# Nanobody design against a cadherin domain of human CDHR1

The binder covered a patch of short strand segments and adjoining loops on a cadherin domain of human cadherin-related family member 1 (CDHR1). The strands offered a largely nonpolar face built around a leucine and a tyrosine, while the loops presented a proline, a tryptophan and a few polar side chains.

Target sequence: DSLYYVARIPENAPGGSSVVAVTAVDPDTGPWGEVKYSTYGTGADLFLIHPSTGLIYTQPWASLDAEATARYNFYVKAEDMEGKYSVAEVFITLLDVNDHPPQF

Starting nanobody: EVQLQASGGGFVQPGGSLRLSCAASGSTSNILYMGWFRQAPGKEREFVSAINSREGGSSYYADSVKGRFTISRDNSKNTVYLQMNSLRAEDTATYYCAPTLFDRDGGPYMYWGQGTQVTVSS

Modelled complex:
Amino acid sequence: DSLYYVARIPENAPGGSSVVAVTAVDPDTGPWGEVKYSTYGTGADLFLIHPSTGLIYTQPWASLDAEATARYNFYVKAEDMEGKYSVAEVFITLLDVNDHPPQF
Amino acid sequence: EVQLQASGGGFVQPGGSLRLSCAASGSTSNILYMGWFRQAPGKEREFVSAINSREGGSSYYADSVKGRFTISRDNSKNTVYLQMNSLRAEDTATYYCAPTLFDRDGGPYMYWGQGTQVTVSS
């Protein structure tokens, strides 16, 4: 599939925070077929995907900063036992947490 | 259950080098990343470096150590190394290695072992 996913998370989200879930179904075996998920692409550095569930999280050690990088994109691969696969793209926008006091 | 043994710390003069080792044993098949962290007295634990466990995986570094530290792995020994060059007094800390794992039905977590002391002093 050529799907894409969009998520928005606050820049101060703790490490290990859930971001978005991706789902692929093997059309040859349907819902009982096993699919393994992985990420790739340079934007994937601060994220990881659960290989079975497709849930994407921030790395436990990640320090996100919307002022430095506000957007990430990377690919998710869903692969069956025979090595056939499809790819979706993930776009993540960091929300700037602005706590500036009001100014006159 | 994963067991971790961090070693290789010691005393070194500024500008010197040390190589840390982190050997993992036990249930290692679900380790996604191995990371190095450090904690100086009175400070919070901070990220140093991490390496993806996958073949051909990427290495990541905190800005404060880029160009001076190199992380590497030997998957046949389940061991990760941190080569520390051009050491400075501010690198003095207890260094910890920690894998990143998934619970079977939960999110990612890190497991902490004992650390190894690095002291950089003239």

Everything said here about structures and binding came from computational prediction, not from measurement.

In the starting design, binder F102 and P108 in CDR3 lay over target L48 and Y57, while binder T100 and M110 met target P60. Binder F37, F47, A50 and Y60 gathered around target W61. Each candidate was made from the working design, the best one up to that point, and compared with it.

## 1. Y33W and G107V

Modelling Y33W with G107V suggested better binding to the target. In CDR1, binder Y33 had rested on target Q59, and the larger tryptophan also reached D45 and W61. Binder position 107 in CDR3 only grazed target Y57, before and after. Elsewhere, binder S58 gained a hydrogen bond to target D45, and binder L32 and T100 settled against target L48.

The broad indole ring seemed the likelier contributor, although the changes were not separated. Both were carried forward.

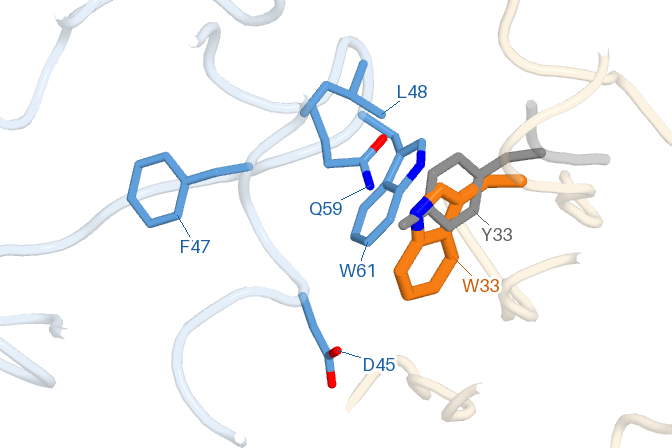
Y33W is shown with the old side chain in gray, the new one in orange, and target D45, F47, L48, Q59 and W61 in blue. In every panel, a dashed line is a polar contact in that particular model; a bond that most other predictions lack is treated as absent in the text.

## 2. R54S

Between the working design and the R54S candidate, neither was predicted to be the better binder. Binder R54 in CDR2 had only brushed target T39 and Y40, and serine made no lasting contact. The arginine apparently contributed little at this edge of the site. The working design kept R54.

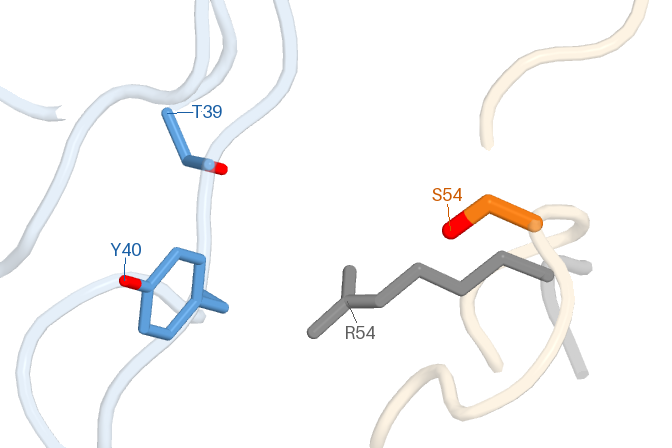
R54S is shown near target T39 and Y40.

## 3. L32H

Set against the working design, L32H outperformed it in predicted binding. Binder L32 in CDR1 had leaned on target L48; histidine kept that contact and added target P51, while binder T100 lost touch with L48. A flat imidazole can stack against a proline ring, which may explain the gain. H32 joined the working design.

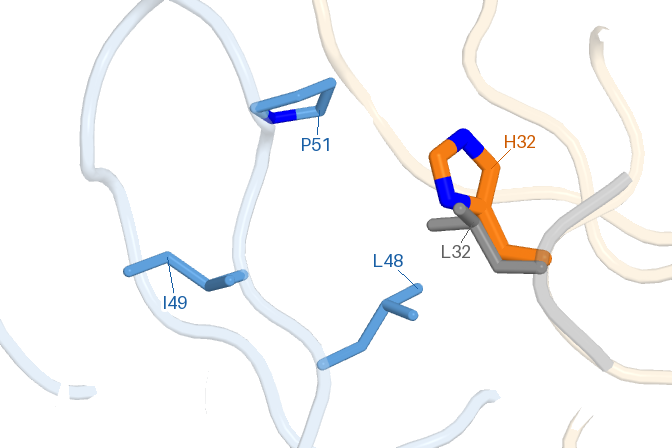
L32H is shown with target L48, I49 and P51.

## 4. S59A and F102G

Engineered with S59A and F102G, the binder was predicted to be a far looser partner. Binder F102 had spanned target L48, I49, H50, P51 and Y57, whereas binder S59 in CDR2 had hardly reached target D45. The candidate could not be placed reliably on the target, so its contacts were unknown.

Replacing a large hydrophobic ring with flexible glycine was the more plausible cause, though it was not tested alone. Neither change was kept.

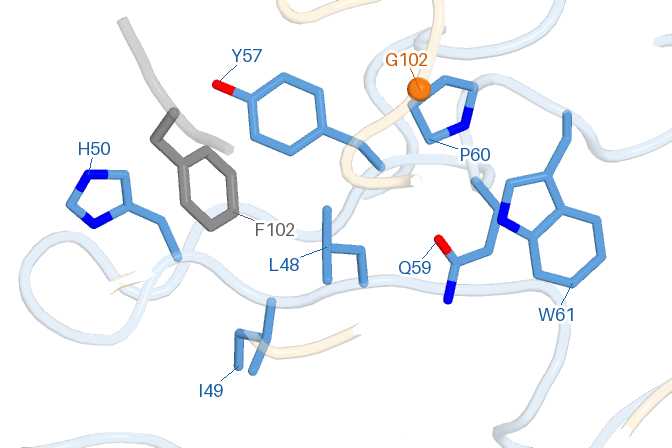
F102G is shown laid onto the earlier design's pose, with target L48, I49, H50, Y57, Q59, P60 and W61.

## 5. S58K and F102W

With S58K and F102W in place, predicted binding fell. In CDR2, the hydrogen bond from binder S58 to target D45 became a lysine salt bridge, and binder Y60 gained packing and a hydrogen bond with the same aspartate. Binder W102 touched the same strand patch as phenylalanine had, while binder H32 lost target L48.

These mostly favorable contacts did not explain the decline. Extra bulk at 102 or the cost of confining a flexible lysine could have contributed. Both changes were dropped.

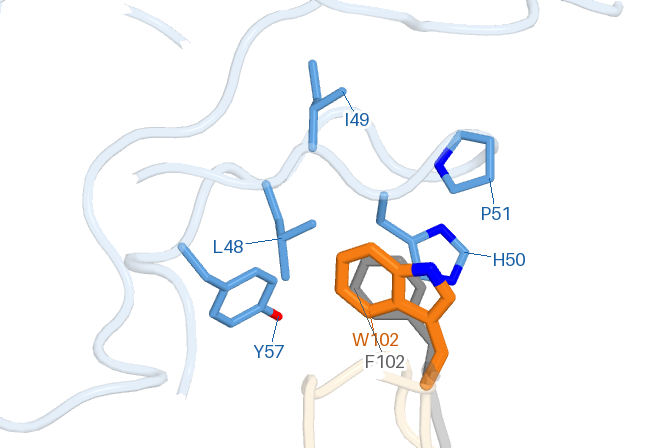
F102W is shown against target L48, I49, H50, P51 and Y57.

## 6. F102M and P108T

Modelling F102M with P108T suggested much poorer binding. Both original CDR3 residues had covered target L48 and Y57, and the candidate had no dependable bound arrangement. Methionine lacks a flat ring and threonine lacks proline's backbone constraint, so either could have spoiled the fit. The working design stood.

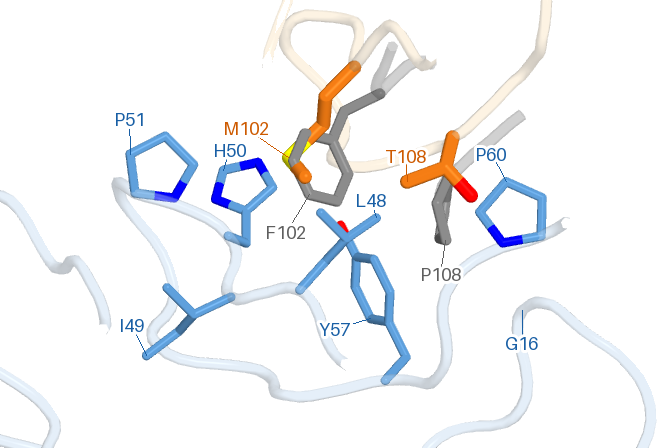
F102M and P108T are shown with target G16, L48, I49, H50, P51, Y57 and P60.

## 7. T100V and P108L

Of the working design and the candidate bearing T100V and P108L, the former was by far the better predicted binder. Binder position 100 stayed against target P60 when valine replaced the similarly shaped threonine. Binder L108 kept proline's contact with target L48 but exchanged Y57 for P60.

That shift suggested a less suitable CDR3 shape, although loss of the threonine hydroxyl might also have mattered. Neither change was retained.

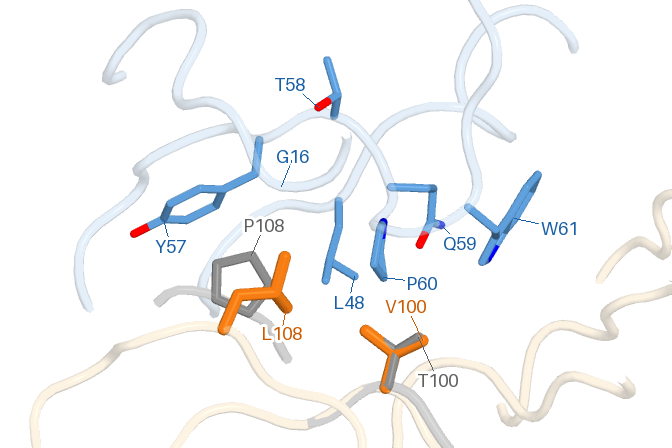
T100V and P108L are shown with target G16, L48, Y57, T58, Q59, P60 and W61.

## 8. W33Y and V107G

The W33Y and V107G pair underperformed the working design by a wide predicted margin. Binder Y33 touched target L48 and Q59 but gave up tryptophan's contacts with D45 and W61. Binder position 107 still only skimmed target Y57, and binder H32 lost target L48.

This reversal of the first candidate supported the value of that pair with H32 present, again without separating its members. W33 and V107 stayed.

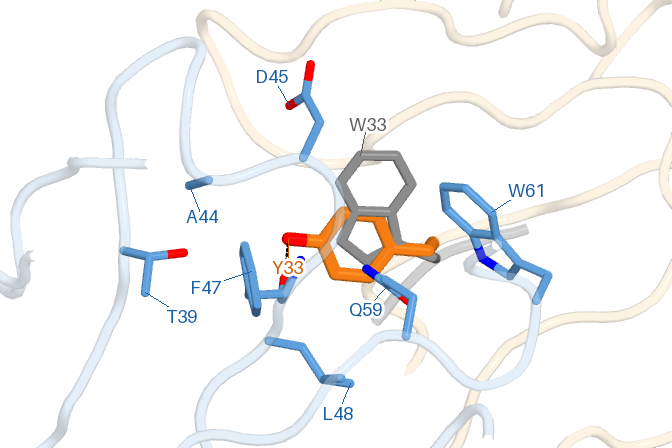
W33Y is shown among target residues including D45, L48, Q59 and W61.

## 9. T100H and F102Y

Given T100H and F102Y, the binder was expected to be a much weaker partner. Binder T100 had sat against target P60, and binder F102 across the strand face; the candidate yielded no trustworthy placement. Both replacements added bulk and polar atoms beside largely nonpolar surface, so either might have fitted badly. Both were set aside.

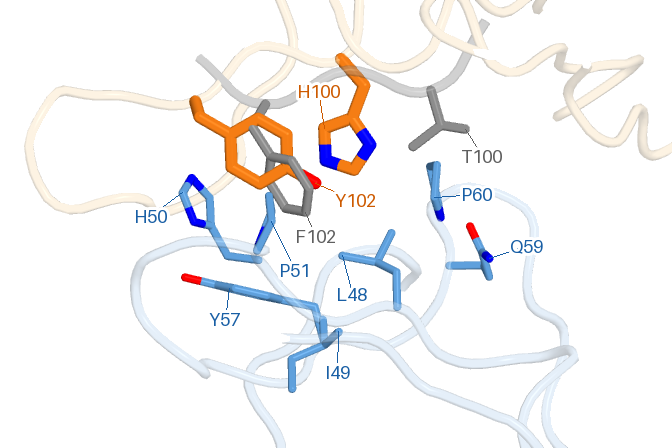
T100H and F102Y are shown with target L48, I49, H50, P51, Y57, Q59 and P60.

## 10. D105S

With D105S in place, predicted binding stayed about level. Neither aspartate nor serine at this CDR3 position held a steady contact with the target, which probably explained why removing the charge mattered little. The working design kept D105.

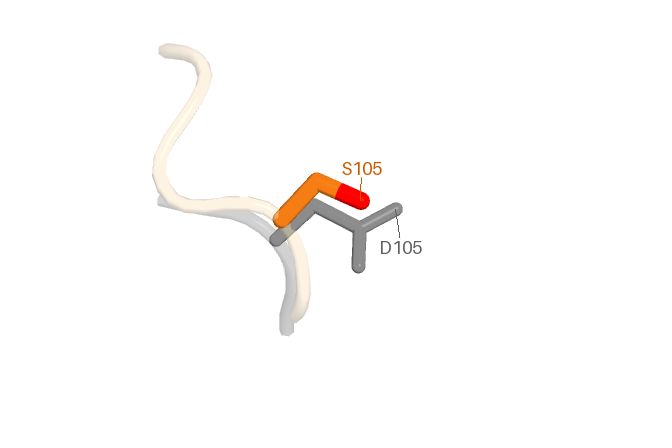
D105S is shown with no target residue close enough to be drawn.

## 11. A50F

Modelling A50F suggested poorer binding. Binder A50 in CDR2 had lain against target W61, and phenylalanine reached both W61 and D45. However, binder W33 lost target D45 and Q59 and met L48 instead, while binder H32 lost L48.

New packing of binder Y60 on target D45 and a hydrogen bond from binder T100 to target Q59 evidently did not compensate. The added ring seemed to crowd W33 out of position, and alanine was retained.

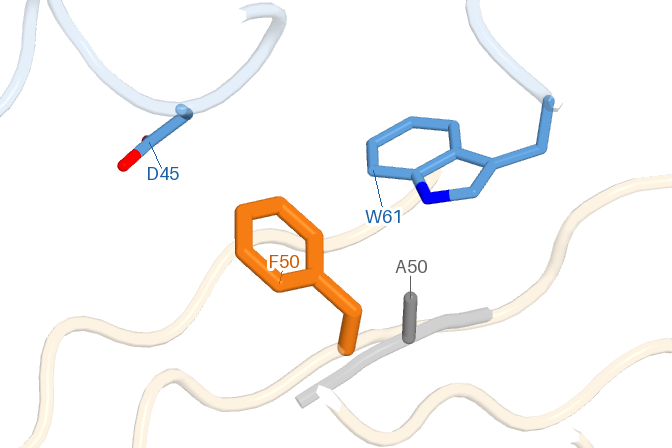
A50F is shown beside target D45 and W61.

## 12. P108L

Between the working design and the P108L candidate, the prediction strongly favored the working design. As in candidate 7, binder L108 touched target L48 and P60 instead of L48 and Y57. Binder H32 also lost target L48.

This change was therefore enough for a large predicted loss without T100V. Proline's compact, rigid ring probably held CDR3 against the strand face, and it was kept.

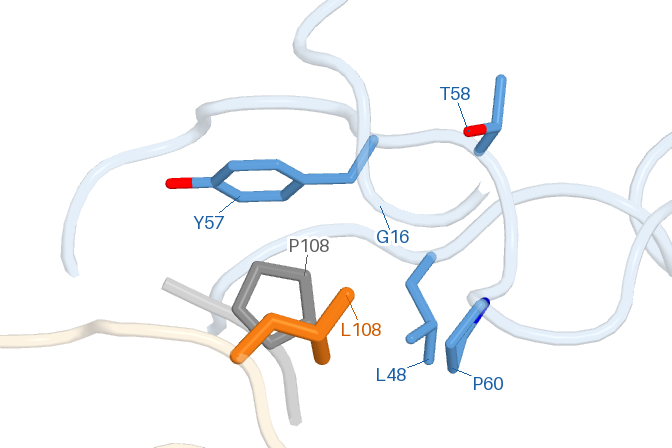
P108L is shown with target G16, L48, Y57, T58 and P60.

## 13. W33S and T100S

The W33S and T100S pair fell short of the working design in predicted binding. Binder S33 formed hydrogen bonds to target Q59 and W61, replacing tryptophan's packing across those residues and D45. Binder S100 remained on target P60. Binder N52 gained a hydrogen bond to target Q59, binder S58 and P108 added packing on target D45 and G16 respectively, and binder H32 lost target L48.

The new polar contacts apparently could not replace a broad aromatic surface, though T100S may have shared responsibility. Neither change was adopted.

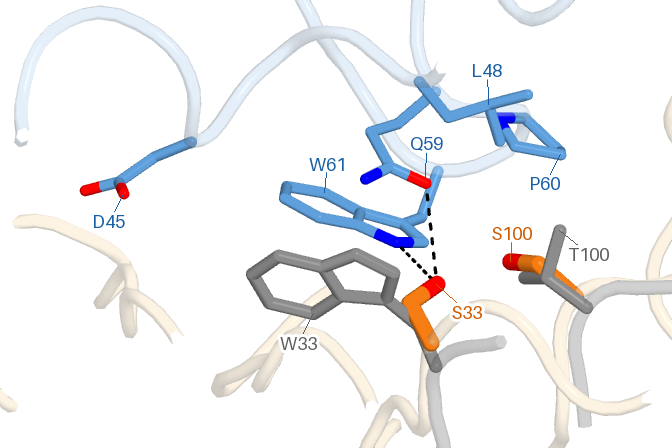
W33S and T100S are shown with target D45, L48, Q59, P60 and W61.

## 14. S59Q and F102Y

Carrying S59Q and F102Y, the binder was predicted to be a far looser partner. Binder position 59 remained at the fringe of target D45. Binder Y102 formed a hydrogen bond to the backbone of target I49 and stayed against H50, but lost the packing on L48, I49, P51 and Y57. Binder H32 lost target L48, and binder S58 lost its hydrogen bond to target D45.

Satisfying the new hydroxyl may have drawn the ring off its hydrophobic seat, although F102Y was not isolated. Both changes were discarded.

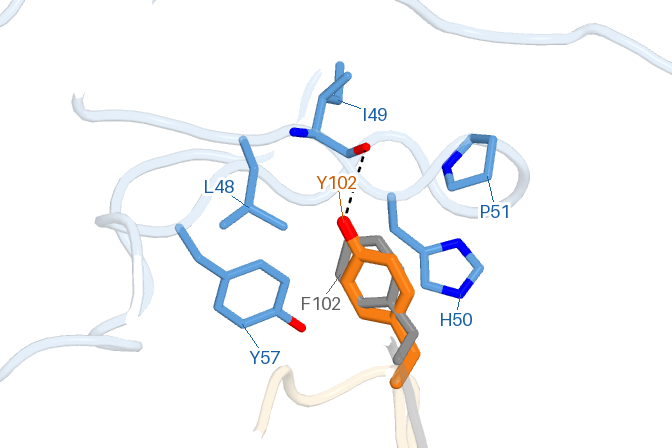
F102Y is shown against target L48, I49, H50, P51 and Y57.

## 15. G106Q and V107Y

With G106Q and V107Y in CDR3, predicted binding declined. Binder Q106 preserved glycine's backbone hydrogen bond to target Y57, added a hydrogen bond to H50, and lay against H50 and T53. Binder Y107 rested on target Y57, which valine had only grazed, and binder P108 gained target G16.

The richer contacts did not explain the result; the loop may have depended on glycine's backbone freedom. The working design was unchanged.

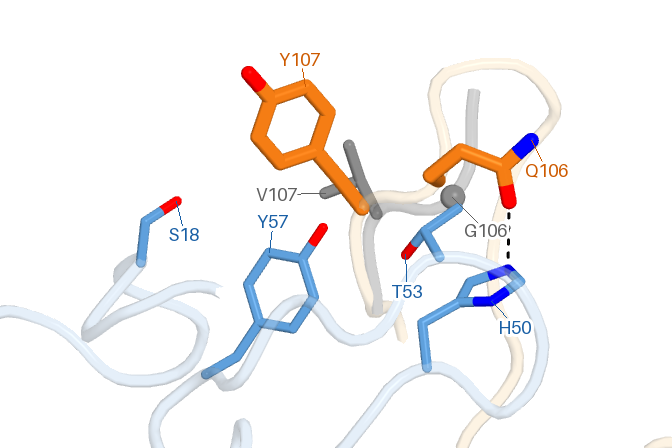
G106Q and V107Y are shown with target S18, H50, T53 and Y57.

## 16. R54K and M110L

Modelling R54K with M110L suggested better binding. In the working design, binder R54 now lay near the like charge of target K36, whereas lysine, though also positive, made no persistent contact. In CDR3, binder L110 met target P60 just as methionine had. Binder H32 lost target L48, so that loss alone was a poor explanation for earlier declines.

Reduced repulsion or a better fit from the less flexible leucine could have helped. The neutral R54S result made repulsion less convincing as the sole reason, but neither change was isolated. Both were carried forward.

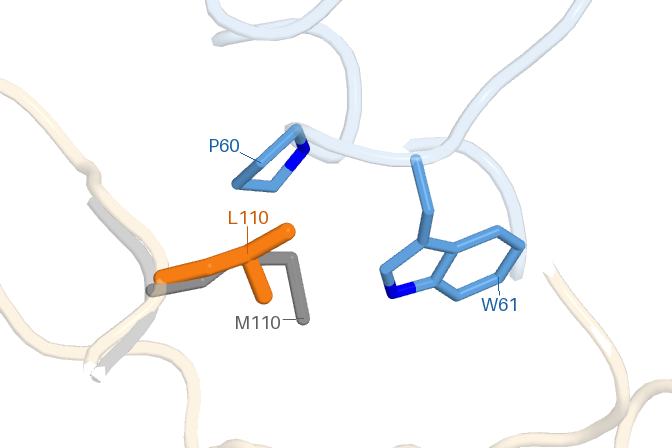
M110L is shown beside target P60 and W61.

## The final design and what the target favored

Candidate 16 was the overall best, carrying L32H, Y33W, R54K, G107V and M110L. It was predicted to bind far better than the starting design, with moderate confidence in the modelled interface.

Final sequence: EVQLQASGGGFVQPGGSLRLSCAASGSTSNIHWMGWFRQAPGKEREFVSAINSKEGGSSYYADSVKGRFTISRDNSKNTVYLQMNSLRAEDTATYYCAPTLFDRDGVPYLYWGQGTQVTVSS

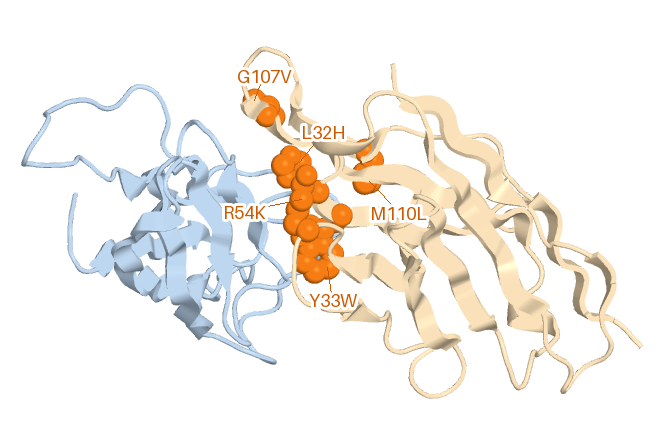
The final complex is shown with the target in pale blue, the binder in pale orange, and side chains that differ from the start as orange spheres.

On the strand face around target L48 and Y57, the predictions favored nonpolar rings from the binder: phenylalanine at 102 and proline at 108. Every candidate that replaced either fared worse, although F102 was never changed alone. Histidine at binder position 32 extended the coverage of target P51, and binder G106, next to V107, supplied a backbone hydrogen bond to target Y57.

Around target D45, Q59 and W61, the predictions favored a broad tryptophan at binder position 33, a small alanine at 50 and a hydrogen-bonding serine at 58. The binder's framework aromatics F37, F47 and Y60 surrounded target W61 but were never varied. Target P60 was met by the moderately sized binder residues T100 and L110, while binder positions 54 and 105 tolerated serine.

The predictions argued against bulk at binder position 50, leucine at 108, and combinations that shrank W33 or replaced F102. Added hydrogen bonds or a salt bridge repeatedly came with weaker predicted binding, so preserving the fit of the central rings appeared more valuable than collecting new contacts.